# Shaping an antibody interface against LeuO

LeuO is a probable helix-turn-helix transcriptional regulator from Salmonella enterica, and the sequence here may be just one domain of it.

Target: MPEVKTEKPHLLDMGKPQLRMVDLNLLTVFDAVMQEQNITRAAHTLGMSQPAVSNAVARLKVMFNDELFVRYGRGIQPTARAFQLFGSVRQALQLGAK

The site combines helix residues M34, Q35, E36, R41, F83 and F86, strand residues R71 and Q77, and loop residues Q37, N38 and Y72 through G75. The binder is an antibody Fv.

Starting design: VH: EVQLEQSGAELMKPGASVKISCKATGYTITYFKMEWIKQRPGHSLEWIGEINPMNGKAYYNEKVKGKVTFTADASSNTAYMQLSSLTSEDSAVYYCARFNGPFDYWGQGTTLTVSS VL: DIELTQSPATLSVTPGDSVSLSCRASQSVDDYLHWYQQKSHESPRLLIKYASKLESGIPSRFSGSGSGTDFTLSINSVETEDFGVYFCQQDYADPLTFGGGTKLDIK

The two are predicted to dock like this:
């Protein structure tokens, strides 16, 4: 399904970033980390190594300008921003899967 | 003020099932994992497992697989642990605790006694 | 599973003494090691997080040090309210594990 280029004209309206401009592979990592809240379990679900998941999370932090996940060894606590993004990310993944 | 209030003590017979509740006040449970911990008298703390109340996904210590089921109800802000096929080995104090890296808030504990 | 070995099992002291409690991990847990206090008939209370960070509301006479496999909880000038059992806990890897505890008793 082709990605729709609709809007995102202003960087100042950052409350709800336009997720259609992001790599769906990165959003898949975001989703798995939100669901597991554990790097090892997220990596297993994704079929990725832990370093690969950590690298994807680092790219997500830059993309959304937020920590997104506070890491505690095996465990993760999502930030308030990560919870705000979760609904939009899941919607974007549903559109991308078609 | 964050508080975790657990259901009261239970006296049960072997083979029965019991459901322990953990009601949160002062925060919304869907934003933090809930942990469950067992302590038998004179013993250390044993991690039973955890639930993500956002989606109901649970992870259990392998030692208790098949014994324990976690659930959560966002509308009542309450997490639950059900223990089945009770034996005397299940007699302990059970705690819920909020994950925030360490366990920053703990319930008061629920004493379970299983006697024949 | 990562085993945490606490020593000594019991430590008898007089109020005013300074003490150190040991926790040794069977493999590196980096700094993902936390300390809890449990007084008689109470639930555990978080004291130290990430080996050395004092939890809000905990008296400054408590401190933590170490990384990797060897960790220490120190209490400078023990007070009567400090008697109880102290547990270390790792969250570096599943399953989460606790040490066997160190009981701090009045001499």
């Amino acid at each position: 399904m082709p990605e729709v280029k609709t809007e995102k004209p202003h960087l100042l309206d950052m409350g709800k970033p336009q997720l259609r401009m992001v790599d769906l592979n990165l959003l898949t990592v975001f989703d798995a980390v939100m669901q597991e809240q554990n790097i090892t379990r997220a990596a297993h679900t994704l079929g990725m190594s832990q370093p690969a998941v950590s690298n994807a999370v680092a790219r997500l932090k830059v993309m959304f300008n937020d920590e997104l996940f506070v890491r505690y060894g095996r465990g993760i606590q999502p930030t308030a921003r990560a919870f705000q993004l979760f609904g939009s990310v899941r919607q974007a993944l549903q559109l991308g899967a078609k | 003020e964050v508080q975790l209030e657990q259901s009261g003590a239970e006296l049960m017979k072997p083979g029965a099932s019991v459901k322990i509740s953990c009601k949160a006040t002062g925060y919304t449970i869907t934003y933090f994992k809930m942990e469950w911990i067992k302590q038998r008298p004179g013993h250390s703390l044993e991690w039973i497992g955890e639930i993500n109340p956002m989606n109901g996904k649970a992870y259990y210590n392998e030692k208790v697989k098949g014994k324990v089921t976690f659930t959560a109800d966002a509308s009542s802000n309450t997490a639950y642990m059900q223990l089945s096929s009770l034996t005397s080995e299940d007699s302990a104090v059970y705690y819920c605790a909020r994950f925030n890296g360490p366990f920053d808030y703990w319930g008061q504990g629920t004493t379970l006694t299983v006697s024949s | 599973d990562i085993e945490l070995t606490q020593s000594p099992a019991t430590l008898s002291v007089t109020p005013g003494d300074s003490v150190s409690l040991s926790c040794r991990a069977s493999q590196s847990v980096d700094d993902y090691l936390h300390w809890y206090q449990q007084k008689s008939h109470e639930s555990p209370r978080l004291l130290i997080k990430y080996a050395s960070k004092l939890e809000s509301g905990i008296p400054s006479r408590f401190s933590g040090s170490g990384s990797g496999t060897d960790f220490t909880l120190s209490i400078n000038s023990v007070e009567t309210e400090d008697f109880g059992v102290y547990f270390c806990q790792q969250d570096y890897a599943d399953p989460l594990t606790f040490g066997g505890g160190t009981k701090l008793d009045i001499k």

Antibody residues are marked heavy or light and numbered sequentially along each chain, while unmarked residues belong to LeuO. Every structure and outcome here is a model's prediction, and none comes from an assay. Each round mutates the baseline, the best design so far, and is compared with it.

## Around the Y72–G75 loop

What does heavy F99→W + heavy G101→R do in CDR-H3? It makes binding less likely, by the model. Heavy F99 rests against Y72 and G75, and heavy G101 grazes Y72. The variant has no reliable placement, so crowding by the two larger side chains is only a guess.

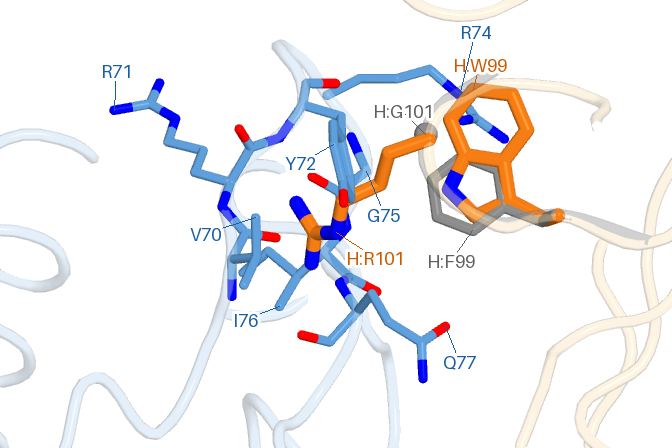
Heavy F99→W + heavy G101→R overlaid on the baseline pose near Y72 and G75, with old side chains gray, new ones orange and target residues blue. Each close-up shows one of several predicted models, with close polar atoms joined by dashes; the text goes by what most predictions agree on, which may be fewer bonds.

How about light D91→Y in CDR-L3? By the model, this design is far less likely to bind. Light D91 makes a backbone-to-backbone hydrogen bond with R74. Tyrosine could in principle keep that bond, yet the pose becomes uncertain, suggesting that the aspartate's small size or negative charge matters beside the arginine.

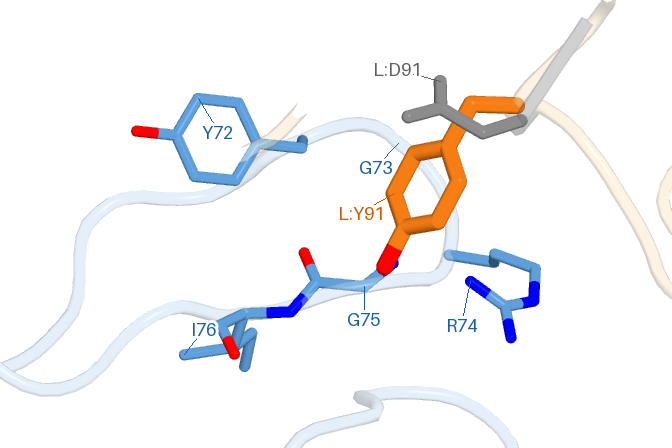
Light D91→Y overlaid on the baseline pose beside Y72, G73 and R74.

## The helical face and the rim of CDR-L3

What follows from heavy Y31→W + heavy M54→Y? The predicted chance of binding drops sharply. In CDR-H1, heavy Y31 touches F83 and hydrogen-bonds to Q77 through its backbone. In CDR-H2, heavy M54 nestles among M34, F83 and F86. Flexible methionine may fit that hydrophobic patch better than a rigid ring, but no trustworthy pose emerges and neither mutation is isolated.

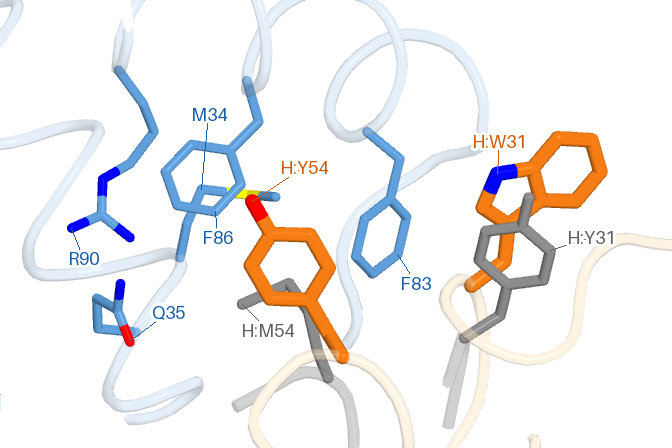
Heavy Y31→W + heavy M54→Y with M34, F83 and F86.

And heavy N55→S + light Y92→N? The model finds this pair more likely to bind, and it becomes the baseline. Heavy S55 keeps the hydrogen bond to Q35's backbone and trades a second one for close contact. Light N92 loses the backbone bond to R74 and only brushes the loop. Meanwhile heavy N52 gains a hydrogen bond to Q37, and heavy K57 meets Q35. CDR-H2 may be settling in better, though either mutation could be responsible.

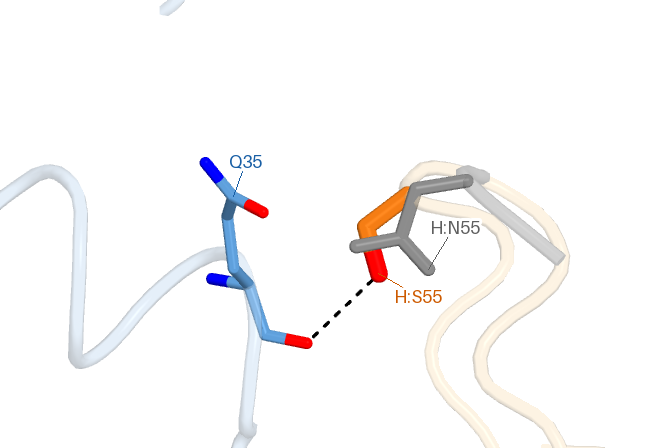
Heavy N55→S next to Q35.

Where does heavy S55→D + light L96→S lead? Binding becomes much less likely in the prediction, with no dependable pose. Heavy S55 lies against Q35, and light L96 against R74. Aspartate brings negative charge near acidic E36, while serine removes a nonpolar surface from beside the arginine; either could be costly.

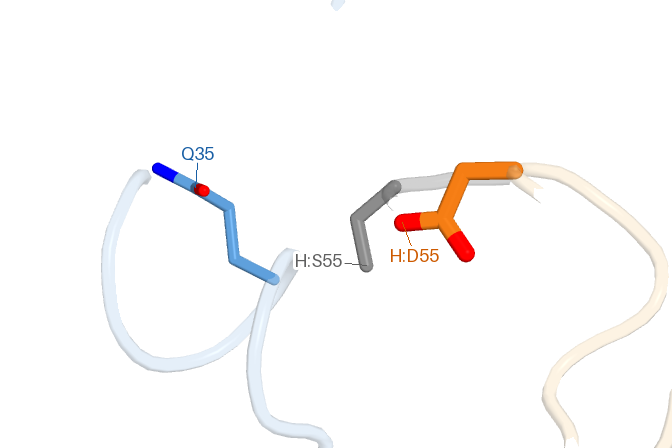
Heavy S55→D next to Q35.

What about light A93→K? The modelled likelihood of binding is about the same, so the baseline stays. Alanine and lysine both just skim R74, which probably explains why the added charge matters little. The hydrogen bond from heavy N52 to Q37 disappears without evident cost.

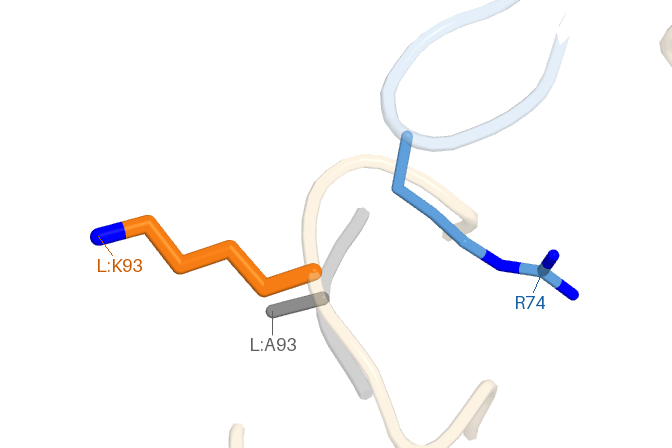
Light A93→K near R74.

How does heavy Y31→W + light L96→Y fare? It is far less likely to bind, by the model, which cannot settle on a pose. Both mutations enlarge a contacting side chain, one at F83 and one at R74. Tryptophan at heavy 31 has now appeared in two losing pairs, but never alone.

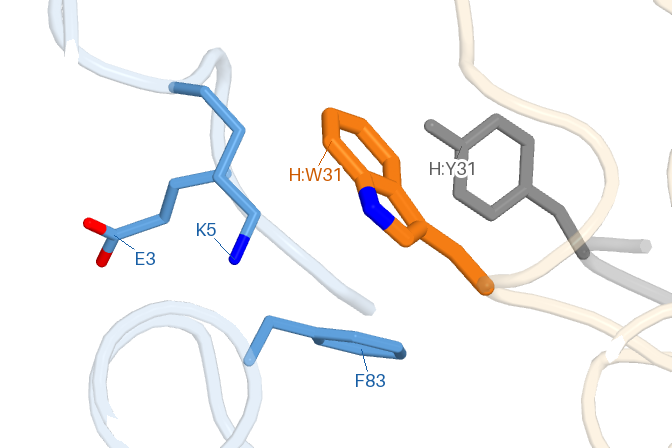
Heavy Y31→W with F83, E3 and K5.

What happens with light L96→F by itself? Predicted binding again becomes much less likely, and the placement is unreliable. Leucine's contact with R74 is apparently hard to replace with a ring. Limited room would explain this, and could also account for the previous round.

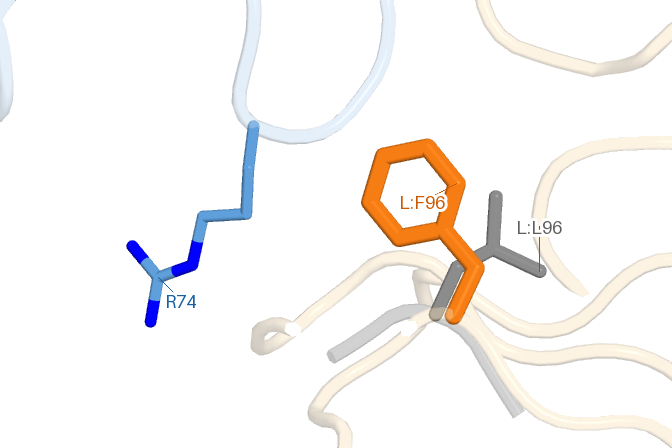
Light L96→F beside R74.

## Beside Q37, R41 and Q77

What comes of heavy Y59→P in CDR-H2? The model rates binding far less likely and offers no firm pose. The tyrosine lies against R41, and aromatic rings generally pair well with arginine. Proline removes that surface and may also distort the backbone.

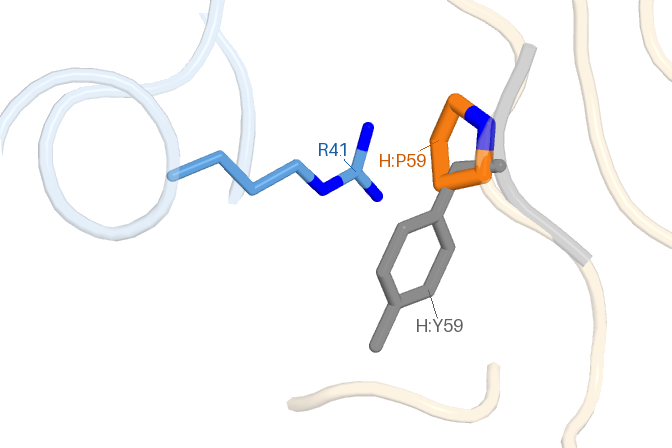
Heavy Y59→P overlaid on the baseline pose near R41.

And heavy K33→R + heavy S55→F? This variant is less likely to bind, by the model. Heavy R33 still touches Q37 and remains near the like charges of R41 and R74, but loses lysine's hydrogen bond to Q37's backbone. Heavy F55 reaches M34, Q35 and F86, giving up its bond to Q35's backbone. Heavy Y59 gains a hydrogen bond to E36, while heavy M54 leaves M34, heavy N52 loses Q37 and heavy K57 loses Q35. The new contacts seem not to repay those losses.

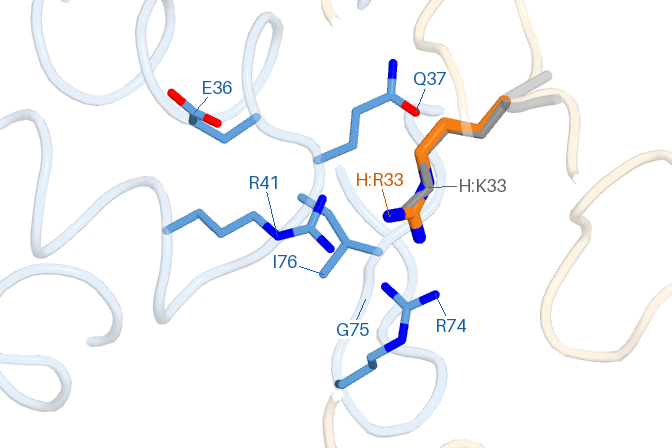
Heavy K33→R among Q37, R41 and R74.

What does heavy F32→Y + light L96→V bring? Binding is more likely in the model, and both mutations are carried forward. Heavy Y32 rests on Q77 as phenylalanine did, and the smaller light V96 still touches R74. Close contact with R74 shifts from light D94 to light D91, perhaps reflecting a better seat for the arginine. These modest changes do not reveal which mutation helps.

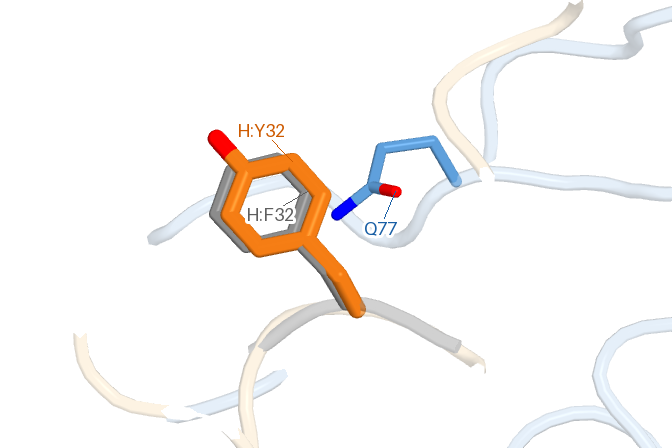
Heavy F32→Y beside Q77.

## The charged contacts and their neighbours

What is the effect of heavy K57→Y + light D94→Q? The computed prospect of binding falls steeply, leaving no credible pose. Heavy K57 forms a salt bridge with E36, while light D94 bridges to R41 and R74 and hydrogen-bonds to N38. Neutral replacements cannot form salt bridges, a plausible cause of the drop.

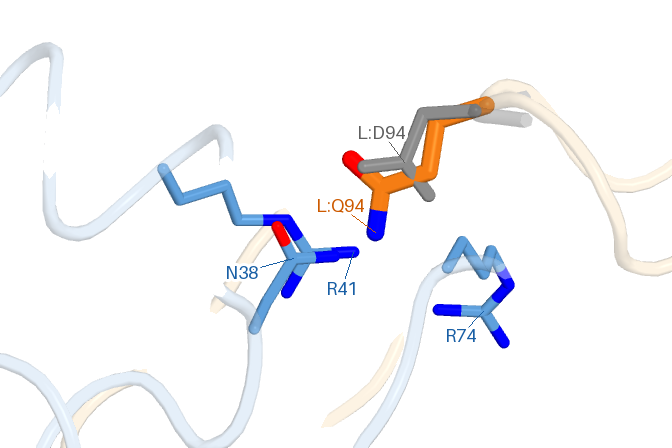
Light D94→Q overlaid on the baseline pose near N38, R41 and R74.

How about heavy K33→Y + heavy M54→F? By the model, binding is much less likely, and the pose is unresolved. Removing a positive charge near R41 and R74 sounds helpful, but heavy K33 also touches Q37 and bonds to its backbone. Phenylalanine, meanwhile, may fit the patch around F83 less well than methionine. The pairing hides which matters more.

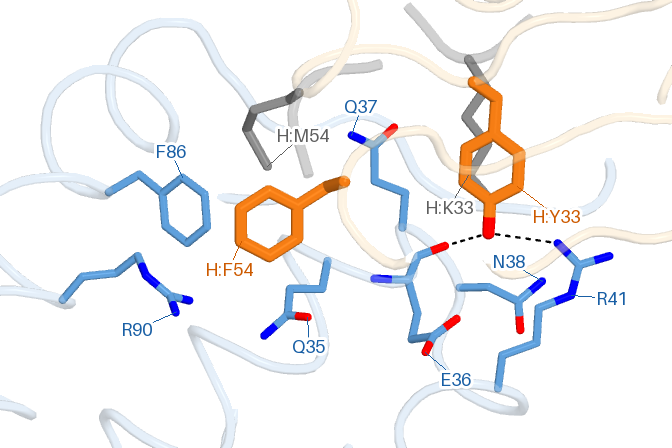
Heavy K33→Y + heavy M54→F with Q37, R41 and F86.

What does heavy Y59→R do? It leaves the design far less likely to bind, with no convincing placement in the model. A positive charge replaces the ring beside R41, inviting repulsion. Together with the proline result, this suggests the tyrosine's contact is valuable.

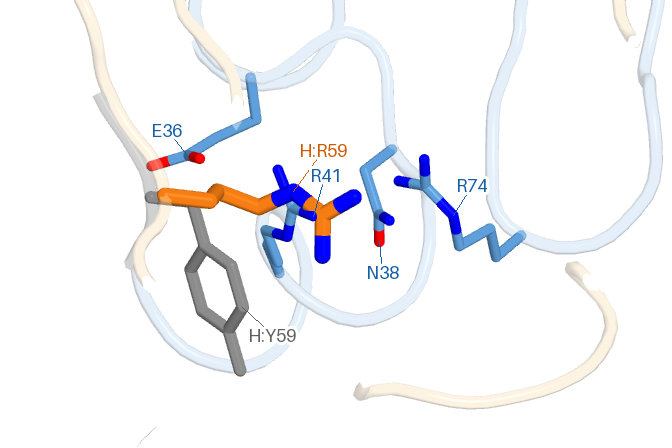
Heavy Y59→R overlaid on the baseline pose near E36, R41 and R74.

And light D91→P + light D94→L? The model judges binding far less likely and cannot place the antibody with confidence. In this baseline both aspartates form salt bridges with R74, and light D94 also serves R41 and N38. Nonpolar replacements presumably leave the arginines short of partners, and proline may reshape CDR-L3.

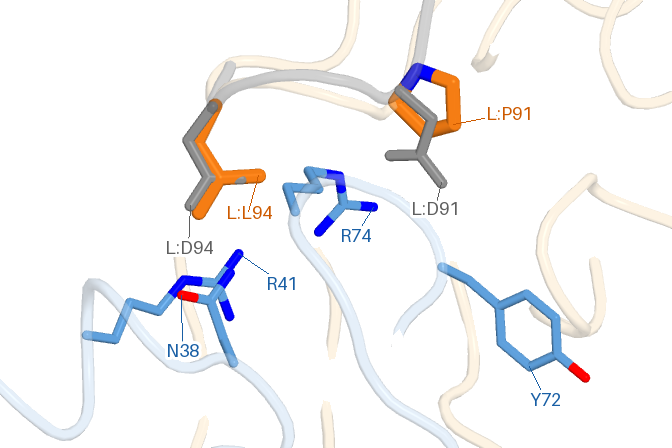
Light D91→P + light D94→L overlaid on the baseline pose near N38, R41 and R74.

Where does heavy E50→V + light D91→S take us? To a design much less likely to bind, by the model, again without a secure pose. Heavy E50 bridges to R41 and R74, and light D91 to R74. Serine adds no bulk, so lost charge is the likelier explanation, though the two positions cannot be separated.

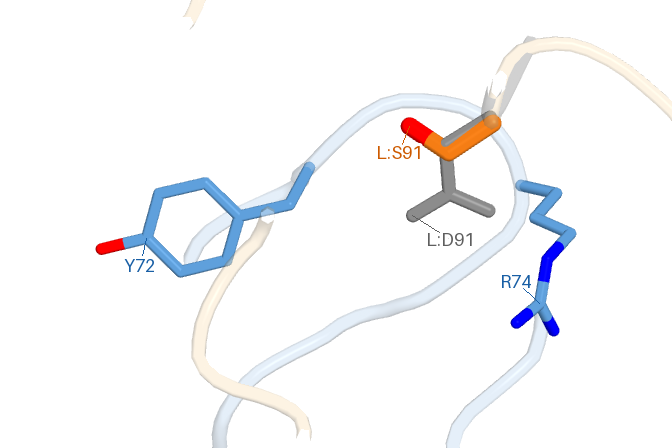
Light D91→S overlaid on the baseline pose beside Y72 and R74.

## CDR-H3 against Y72 and G75

What happens with heavy F99→Y? The design is more likely to bind, by the model, and becomes the baseline. The ring keeps its contacts with Y72 and G75 and adds a hydrogen bond to G75's backbone, although light Y50 loses touch with Y72. Since this mutation stands alone, the gain belongs to it, probably through the new hydroxyl.

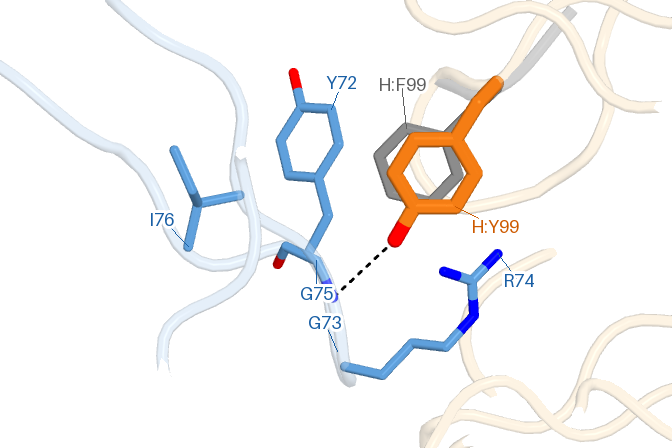
Heavy F99→Y beside Y72 and G75.

What about heavy G101→S? Predicted binding becomes less likely, and glycine stays. Serine presses against Y72, light Y50 regains that residue, and light N92 forms a backbone bond with R74. However, heavy Y99 loses both its Y72 contact and its G75 bond, and heavy Y31 loses its bond to Q77. Even a small side chain here seems to displace more useful interactions.

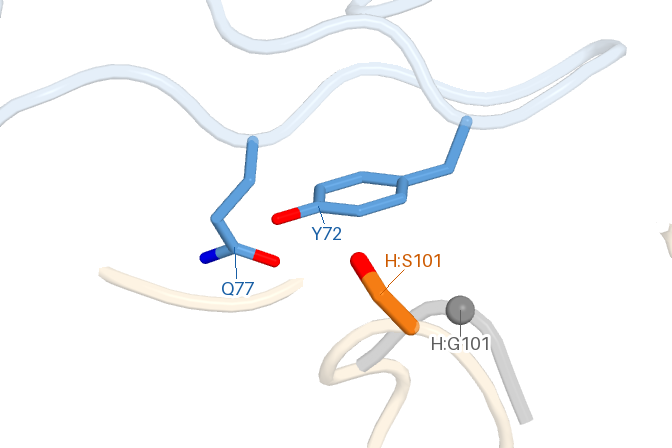
Heavy G101→S with Y72 and Q77.

## What LeuO asks of a binder

The best design carries heavy F32→Y + heavy N55→S + heavy F99→Y + light Y92→N + light L96→V. By the model, it is far more likely to bind than the starting design, and its interface is confidently predicted.

Final design: VH: EVQLEQSGAELMKPGASVKISCKATGYTITYYKMEWIKQRPGHSLEWIGEINPMSGKAYYNEKVKGKVTFTADASSNTAYMQLSSLTSEDSAVYYCARYNGPFDYWGQGTTLTVSS VL: DIELTQSPATLSVTPGDSVSLSCRASQSVDDYLHWYQQKSHESPRLLIKYASKLESGIPSRFSGSGSGTDFTLSINSVETEDFGVYFCQQDNADPVTFGGGTKLDIK

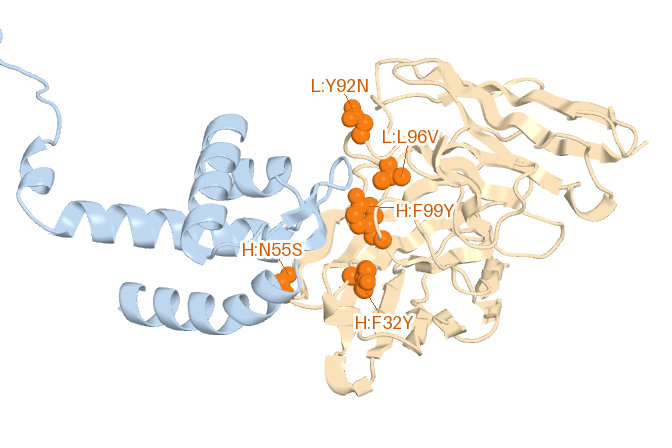
The whole final complex, with LeuO pale blue, the antibody pale orange and side chains that differ from the start as orange spheres.

The predictions favor acidic partners for the target's arginines. Heavy E50 and light D94 each engage R41 and R74, while heavy E35 and light D91 add salt bridges to R74. Heavy K57 supplies the positive partner for E36.

Around those charges, they favor tyrosine at heavy 59 against R41, a modest aliphatic side chain at light 96, and tyrosine at heavy 99 to reach G75's backbone, with glycine at heavy 101. Heavy M54 and heavy Y31 cover the hydrophobic patch, and heavy Y32 rests on Q77. Heavy K33, heavy N52 and heavy S55 hydrogen-bond to the backbone from M34 to Q37. Several of these preferences rest only on contacts or paired mutations.

The predictions disfavor removing the acids, placing a ring at light 91 or light 96, replacing heavy Y59 with proline or arginine, and adding a side chain at heavy 101. Larger aromatics at heavy 31 and heavy 54 also fare poorly, though only ever in pairs. The modelled gains come from smaller side chains and added hydroxyls that leave the charge network in place.